Side-chain substitutions in a nanobody directed at a capsid protein

The target was a capsid protein, represented by this sequence: MYDPDTFIPYVWQHMPPEIQRPEAVTVDGRGGVTLDTYRRLATYAFAQAEQHLNVRFGLSLPDTVEDGSTLQFALSQLVAAYVLRRFSAYQALVKDMFANAYATLDEWAKQTLLEADMIAAPAFVEEEFDARFPEL

The starting binder was a nanobody, numbered sequentially rather than by an antibody scheme: DVQLVESGGGLVQPGGSLRLSCAASGDNKSFVSAGWYRQAPGKQRELVATIKSGGTIKYADSVKGRFTISRDNAKNTVYLQMNSLRPEDTAVYYCNAVGLGFRGGLTGYWGQGTLVTVSS

Predicted starting complex, target first:
């Protein structure tokens, strides 16, 4: 599964500006969550995303996530939602963040399944019969 | 790196049956889609059947009702059950699979093919 620390810059793109990054937080609830708490929440979010993809689409998360991808956006927003849910002032925003993160994850899955058909498009070999089968 | 190996081809009389197998080996064996294509002499390679990770199946019109694609996830193997075979089904049959690659992009893999001959 992914290293939560590599996601911090992307997760914080979804956060209200007053919520501090976990490297600057020594006690949970004082302007943010500690790094240890962030790592637990991110790990949980990644597992929930993979279970969701498995159940609905039969897909697993890839080994790595490309910078700027739809998947990075969805995962980062999901982690942000779990972190922000610990702060009662943001309940309406958190609800919207969960909904949008899962909708984005579903769109990534649907696009992945559609693109698989395009990659399977045949290599054209009409002029050159397969030499491994000379008797055909 | 993934390798696909087809088996089960051979010579069969019209009306007969064959079962093709495609075993995947290598790094990651979980696929987004897998399927069978065929190519007869002088013709373009054409889709026969596909199965997606979510279970959606598609068949070419020419094989509907006669061929069945299935997947055994435990064995990482895709099957094509071919019933009521006709001389027109004579072709080299190729296994295809599409998986998520190292960087999260899609990569297609092809087997080397297995010959099916339907003749009296």
């Amino acid at each position: 599964m992914y290293d939560p620390d590599t996601f911090i810059p992307y997760v914080w793109q979804h956060m209200p500006p007053e919520i501090q990054r976990p490297e600057a937080v020594t006690v949970d609830g004082r302007g943010g969550v500690t790094l240890d708490t962030y790592r637990r929440l991110a790990t949980y979010a990644f597992a929930q995303a993979e279970q969701h993809l498995n159940v609905r689409f039969g897909l697993s998360l890839p080994d790595t996530v490309e910078d700027g991808s739809t998947l990075q956006f969805a995962l980062s927003q999901l982690v942000a939602a779990y972190v922000l849910r610990r702060f009662s002032a943001y309940q309406a925003l958190v609800k919207d963040m969960f909904a949008n993160a899962y909708a984005t994850l579903d769109e990534w899955a649907k696009q992945t399944l559609l693109e698989a058909d395009m990659i399977a498009a045949p290599a054209f070999v009409e002029e050159e019969f397969d030499a491994r089968f000379p008797e055909l | 790196d993934v390798q696909l190996v087809e088996s089960g081809g051979g010579l069969v009389q019209p009306g007969g049956s064959l079962r093709l197998s495609c075993a995947a080996s290598g790094d990651n064996k979980s696929f987004v889609s897998a399927g069978w294509y065929r190519q007869a002499p002088g013709k373009q390679r054409e889709l026969v059947a596909t199965i997606k990770s979510g279970g959606t199946i598609k068949y070419a019109d020419s094989v509907k009702g006669r061929f069945t694609i299935s997947r055994d996830n435990a064995k990482n193997t895709v099957y094509l059950q071919m019933n009521s075979l006709r001389p027109e089904d004579t072709a080299v049959y190729y296994c295809n699979a599409v998986g998520l690659g190292f960087r999260g992009g899609l990569t297609g893999y092809w087997g080397q093919g297995t010959l099916v001959t339907v003749s009296s």

All structures and binding outcomes were predicted by a model that scores the interface, and none was measured.

The first step put isoleucine in place of Ser33 in the binder's CDR1, and predicted affinity rose. Serine had only grazed target Ala116, whereas isoleucine rested against both Ala116 and Asp117, probably covering this helical surface better with its larger nonpolar side chain. Binder Tyr37 also gained hydrogen bonds to the backbone of target Ala121 and Pro122, although some contacts with target Thr112 and Leu113 were lost. This variant became the parent sequence.

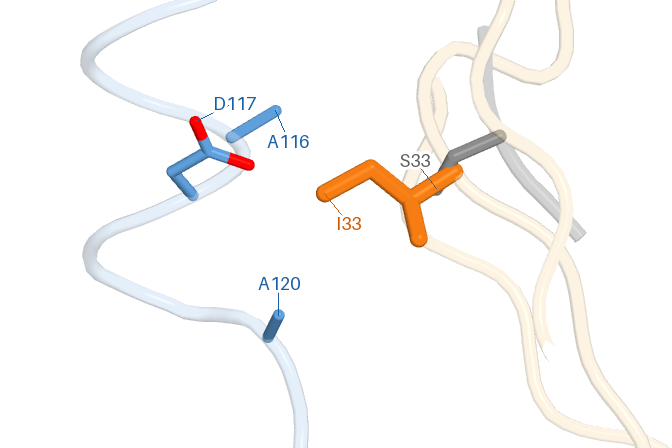
Isoleucine (orange) in place of binder Ser33 (gray), with target Ala116, Asp117 and Ala120 in blue. The close-ups each come from a single predicted structure, whose polar contacts are dashed; only those that persist from model to model count as bonds in the text.

Leucine in place of Val98 and serine in place of Gly104, both in CDR3, gave a design that was far inferior by the score. Valine had sat against target Ala116, Ile119 and Ala120, while glycine lay at the fringe of target Pro62 and Thr64. The variant could not be placed reliably on the target. Leucine may have crowded the valine's site, but the two effects could not be separated.

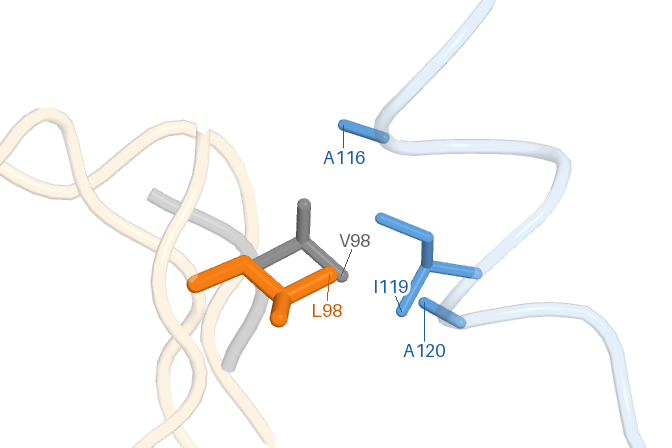
Leucine in place of binder Val98, with target Ala116, Ile119 and Ala120.

With asparagine in place of Ile33 and isoleucine in place of Leu100, predicted affinity fell sharply. No dependable binding geometry emerged. Asparagine made position 33 polar again, and isoleucine moved the branch point of a CDR3 side chain that had lain against target Pro62 and Trp108. Either change could have weakened nonpolar packing.

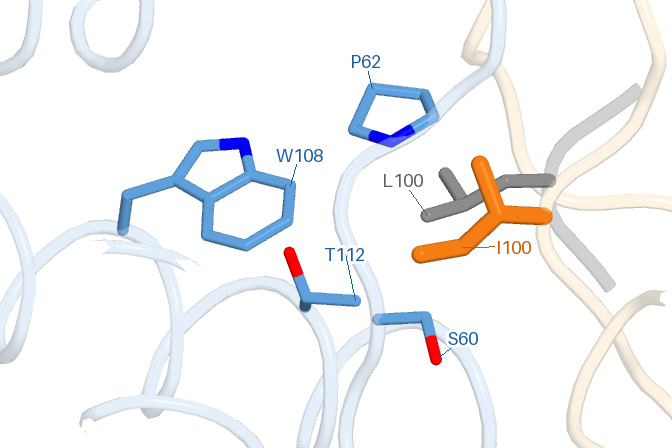
Isoleucine in place of binder Leu100, with target Ser60, Pro62, Trp108 and Thr112.

The next step placed threonine in place of Ser30 and glutamate in place of Ile33, and the design was predicted to bind much more weakly. In the parent sequence, Ser30 of CDR1 had hydrogen-bonded to the backbone of target Ser60. The new contacts were uncertain, but a glutamate beside target Asp117 would plausibly exchange useful packing for repulsion between negative charges.

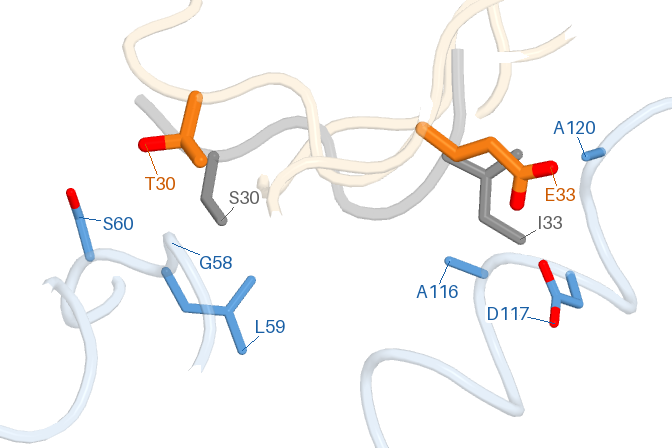
Glutamate in place of binder Ile33 and threonine in place of Ser30, with target residues including Ser60, Ala116 and Asp117.

Isoleucine in place of Val98, tested alone, was expected to reduce affinity. The model did not settle on a trustworthy complex. Since isoleucine keeps valine's branching and nonpolar character but adds a carbon, the result suggested little spare room against target Ala116, Ile119 and Ala120.

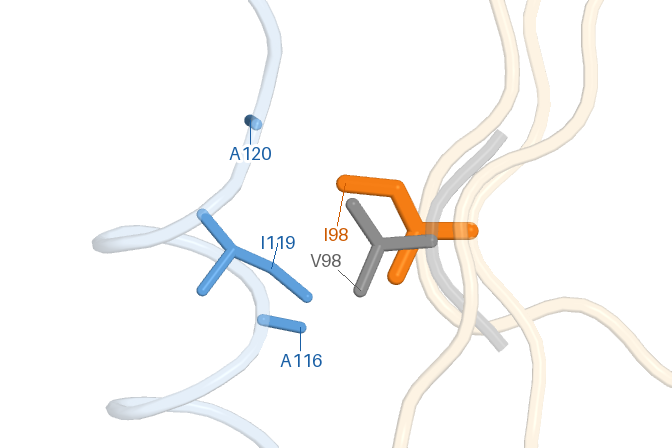
Isoleucine in place of binder Val98, with target Ala116, Ile119 and Ala120.

Isoleucine in place of Val32 in CDR1, together with leucine in place of Gly54 in CDR2, proved superior by the score. Position 32 kept its contact with target Ala116 and exchanged Leu113 for Leu59. Leu54 lay against target Phe57, which glycine had scarcely reached. Fuller burial of these hydrophobic target residues was a likely explanation, although neither substitution could be credited alone. Both joined Ile33 in the parent sequence.

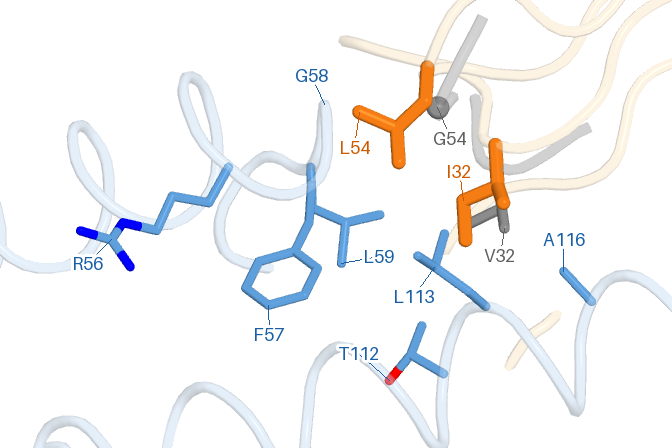
Isoleucine in place of binder Val32 and leucine in place of Gly54, with target residues including Phe57, Leu59, Leu113 and Ala116.

Asparagine in place of Ser30 and arginine in place of Ser53 lowered predicted affinity. Asn30 still hydrogen-bonded to target Ser60, through that residue's backbone. In CDR2, Arg53 bonded to the backbone of target Gly58, where serine had bonded to that of Phe57. Farther away, binder Gln44 lost its hydrogen bond to target Glu126. That loss may have contributed, as may a long, charged side chain beside a largely nonpolar stretch of loop.

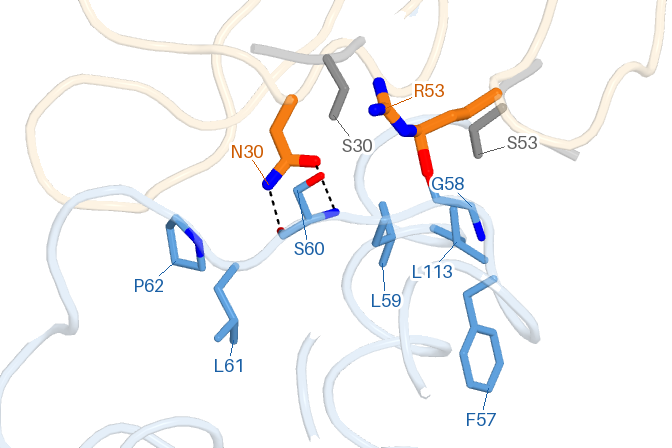
Arginine in place of binder Ser53 and asparagine in place of Ser30, with the target loop from Phe57 to Pro62 and Leu113.

A variant with tryptophan in place of Ile33 and threonine in place of Phe102 was far inferior by the score. Its position on the target could not be established. Phe102 in CDR3 had bonded to target Thr64 through its own backbone, which threonine could also supply, so suspicion fell mainly on the bulky indole next to target Ala116 and Asp117.

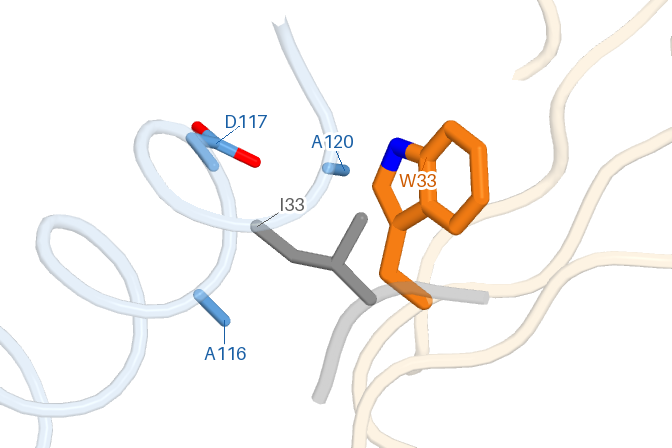
Tryptophan in place of binder Ile33, with target Ala116, Asp117 and Ala120.

Threonine in place of Val98 and leucine in place of Gly108, both in CDR3, were expected to reduce affinity greatly. Thr98 still met target Ala116 and Ile119 but no longer Ala120, and Leu108, like glycine, only brushed Ile119. In the framework, binder Gln39 lost its hydrogen bond to target Glu127, and both Gln39 and Pro41 parted from target Phe129. Threonine is close to valine in size, so any harm from it probably came from a hydroxyl in a nonpolar site.

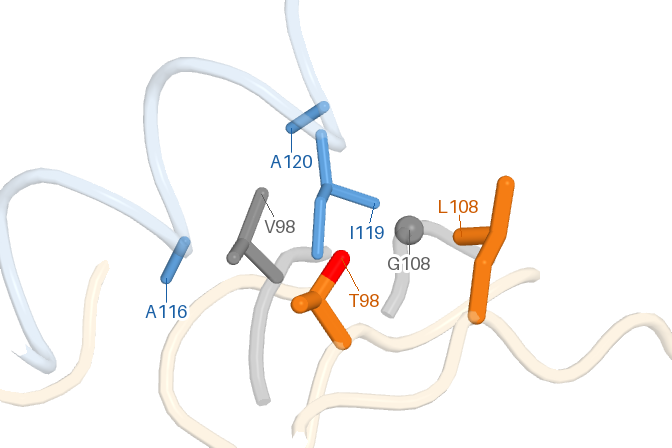
Threonine in place of binder Val98 and leucine in place of Gly108, with target Ala116, Ile119 and Ala120.

When lysine in place of Ile32 was combined with serine in place of Gly104, predicted affinity fell steeply. There was no credible complex to inspect, but lysine would have brought a charge to where isoleucine had met target Leu59 and Ala116. Serine may also have restricted a loop conformation available to glycine, a possibility that neither of its pairings isolated.

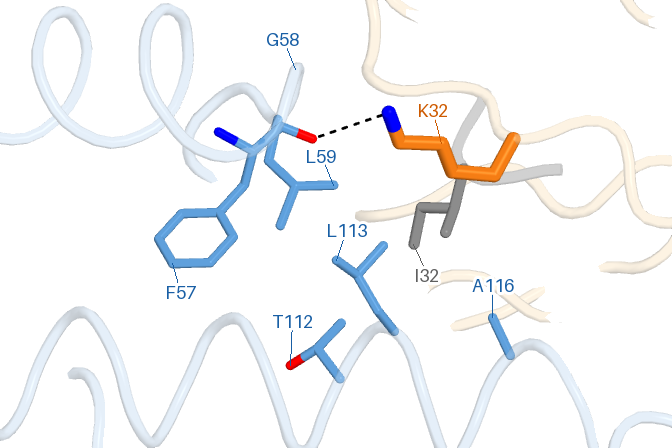
Lysine in place of binder Ile32, with target residues including Leu59, Thr112, Leu113 and Ala116.

The following step paired asparagine in place of Ser30 with isoleucine in place of Val98, and the variant was predicted to bind more weakly. Asn30 touched target Ser60 without the serine's hydrogen bond. Ile98 retained the valine's partners, and binder Leu106 gained contact with target Ile119. However, binder Tyr37 lost its interactions with target Pro122 and Val125, and Gln39 its bond to target Glu127. The larger residue at position 98 may have been accommodated at the framework's expense.

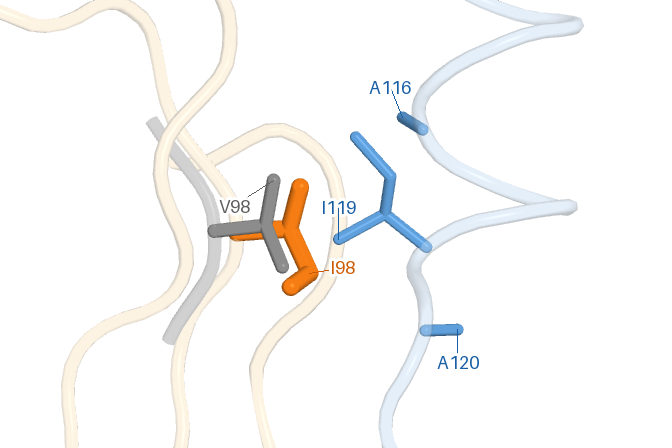
Isoleucine in place of binder Val98, beside target Ala116, Ile119 and Ala120.

Leucine in place of Ile33, with lysine in place of Asn96 in CDR3, was inferior by the score. Leu33 met target Ala120 instead of Ala116 and Asp117. Asn96 had hardly reached target Ala121, whereas Lys96 lay against Ile119 and bonded to its backbone. The binder shifted, and its Tyr37 traded backbone partners from target Ala121 and Pro122 to Ala120. The new contacts apparently did not compensate for those displaced.

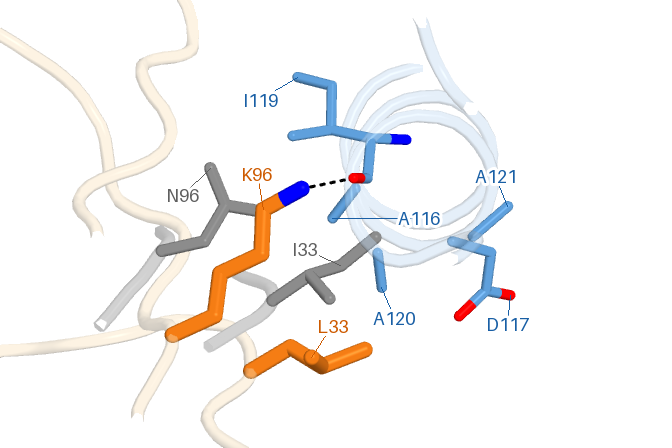
Leucine in place of binder Ile33 and lysine in place of Asn96, with target Ala116, Asp117, Ile119, Ala120 and Ala121.

Threonine in place of Leu54 and leucine in place of Val98 produced a large fall in predicted affinity. The modelled arrangement was too uncertain to interpret. The shorter, polar threonine presumably covered target Phe57 less well, while leucine again enlarged a side chain that seemed closely fitted to target Ala116, Ile119 and Ala120.

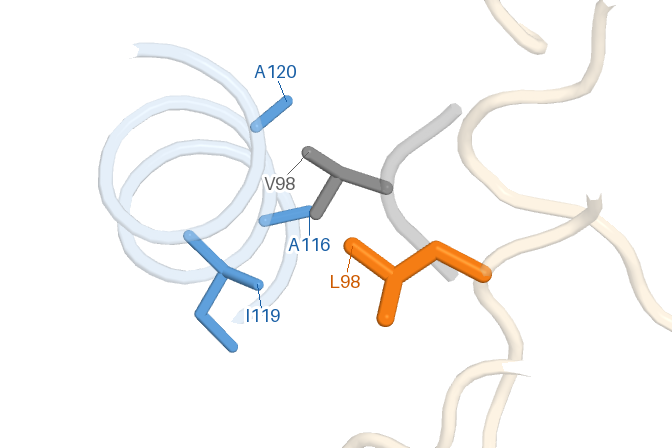
Leucine in place of binder Val98, beside target Ala116, Ile119 and Ala120.

Serine in place of Phe102 left predicted affinity essentially unchanged. The hydrogen bond from this residue's backbone to target Thr64 persisted, and binder Asn28 gained a contact with target Asp63. The aromatic ring therefore appeared to contribute little. The parent sequence kept phenylalanine.

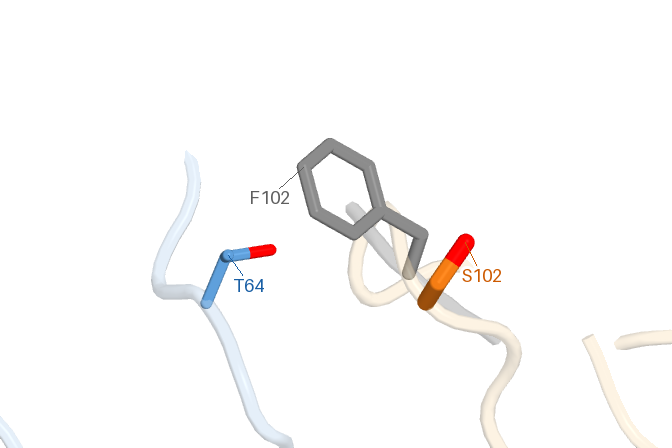
Serine in place of binder Phe102, with target Thr64.

Lysine in place of Arg103, also in CDR3, was about equal to the parent sequence by the score. Both residues only skimmed target Thr64, so one positive side chain had replaced another at the edge of the interface. The substitution was not carried forward.

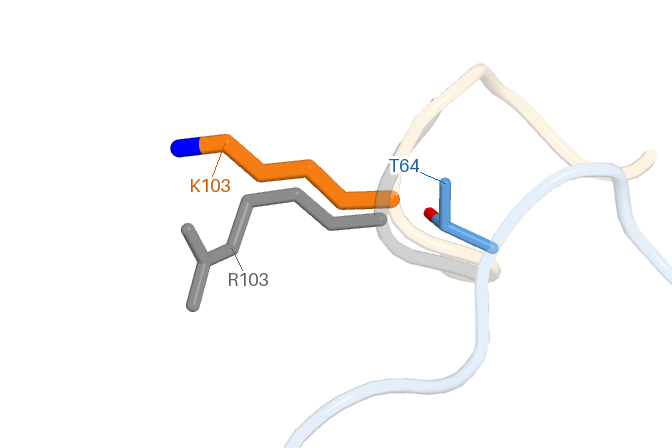
Lysine in place of binder Arg103, with target Thr64.

With asparagine in place of Ser30 and isoleucine in place of Ser53, the nanobody was predicted to bind more tightly. Asn30 gave up the hydrogen bond to target Ser60 and made only marginal contact with Gly58. Ile53 lost the bond to the backbone of target Phe57 but lay against both Gly58 and Leu59, and binder Ile32 gained contact with target Leu113. Added hydrophobic burial seemed to outweigh the lost bonds. Asn30 had earlier accompanied arginine at position 53 in an inferior variant of the same parent sequence, so isoleucine was the better of those two residues, while the effect of Asn30 itself remained unknown. Both substitutions were kept.

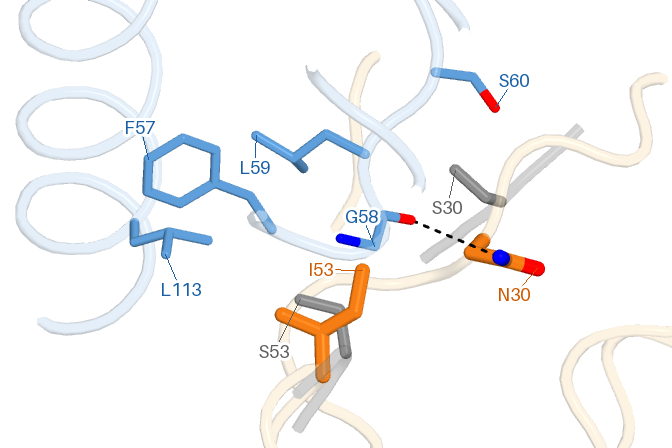
Isoleucine in place of binder Ser53 and asparagine in place of Ser30, with target Phe57, Gly58, Leu59, Ser60 and Leu113.

The best design thus carried Asn30, Ile32, Ile33, Ile53 and Leu54. It was far superior to the starting nanobody by the score, although its interface was predicted with only moderate confidence.

Its sequence was: DVQLVESGGGLVQPGGSLRLSCAASGDNKNFIIAGWYRQAPGKQRELVATIKILGTIKYADSVKGRFTISRDNAKNTVYLQMNSLRPEDTAVYYCNAVGLGFRGGLTGYWGQGTLVTVSS

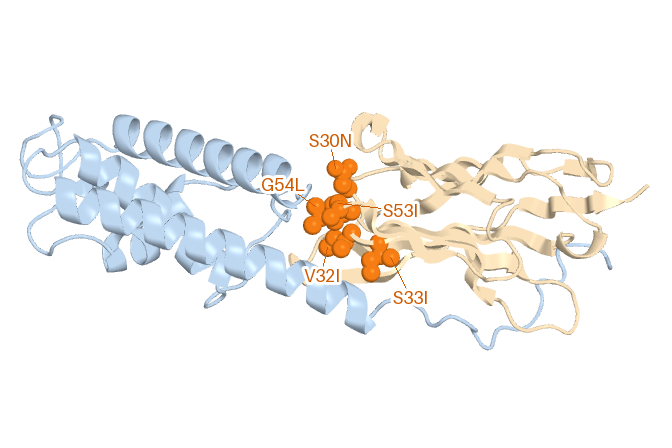
The final complex, with the target in pale blue, the binder in pale orange and the side chains that differ from the start as orange spheres.

Overall, the predictions favored medium-sized aliphatic side chains against the target loop from Phe57 to Leu59 and the helical surface from Thr112 to Ile119. Binder Ile53 and Leu54 covered the loop, Ile32 bridged loop and helix, and Ile33 lay against target Ala116 and Asp117. Binder Val98, Leu100 and Leu106 extended this nonpolar face, and every variant that replaced Val98, whether with a larger or a more polar residue, was inferior.

Around this core, the favored design had salt bridges from binder Lys29 to target Asp63 and from Lys52 to target Asp117. Its framework engaged the target's long terminal loop, with Tyr37, Gln39, Arg45 and Leu47 bonding to the backbone, and Pro41, Val92 and Leu115 covering target Phe129 and Phe133. These positions were never varied, but several inferior designs lost framework contacts. The side chains at binder positions 102 and 103 appeared to matter little.

The predictions therefore favored keeping valine at position 98, isoleucine at 32, 33 and 53, and leucine at 54, with the framework contacts undisturbed. They disfavored designs that brought charged or polar residues to these sites, or tryptophan or even leucine to position 33, with the caution that most of this evidence came from paired substitutions.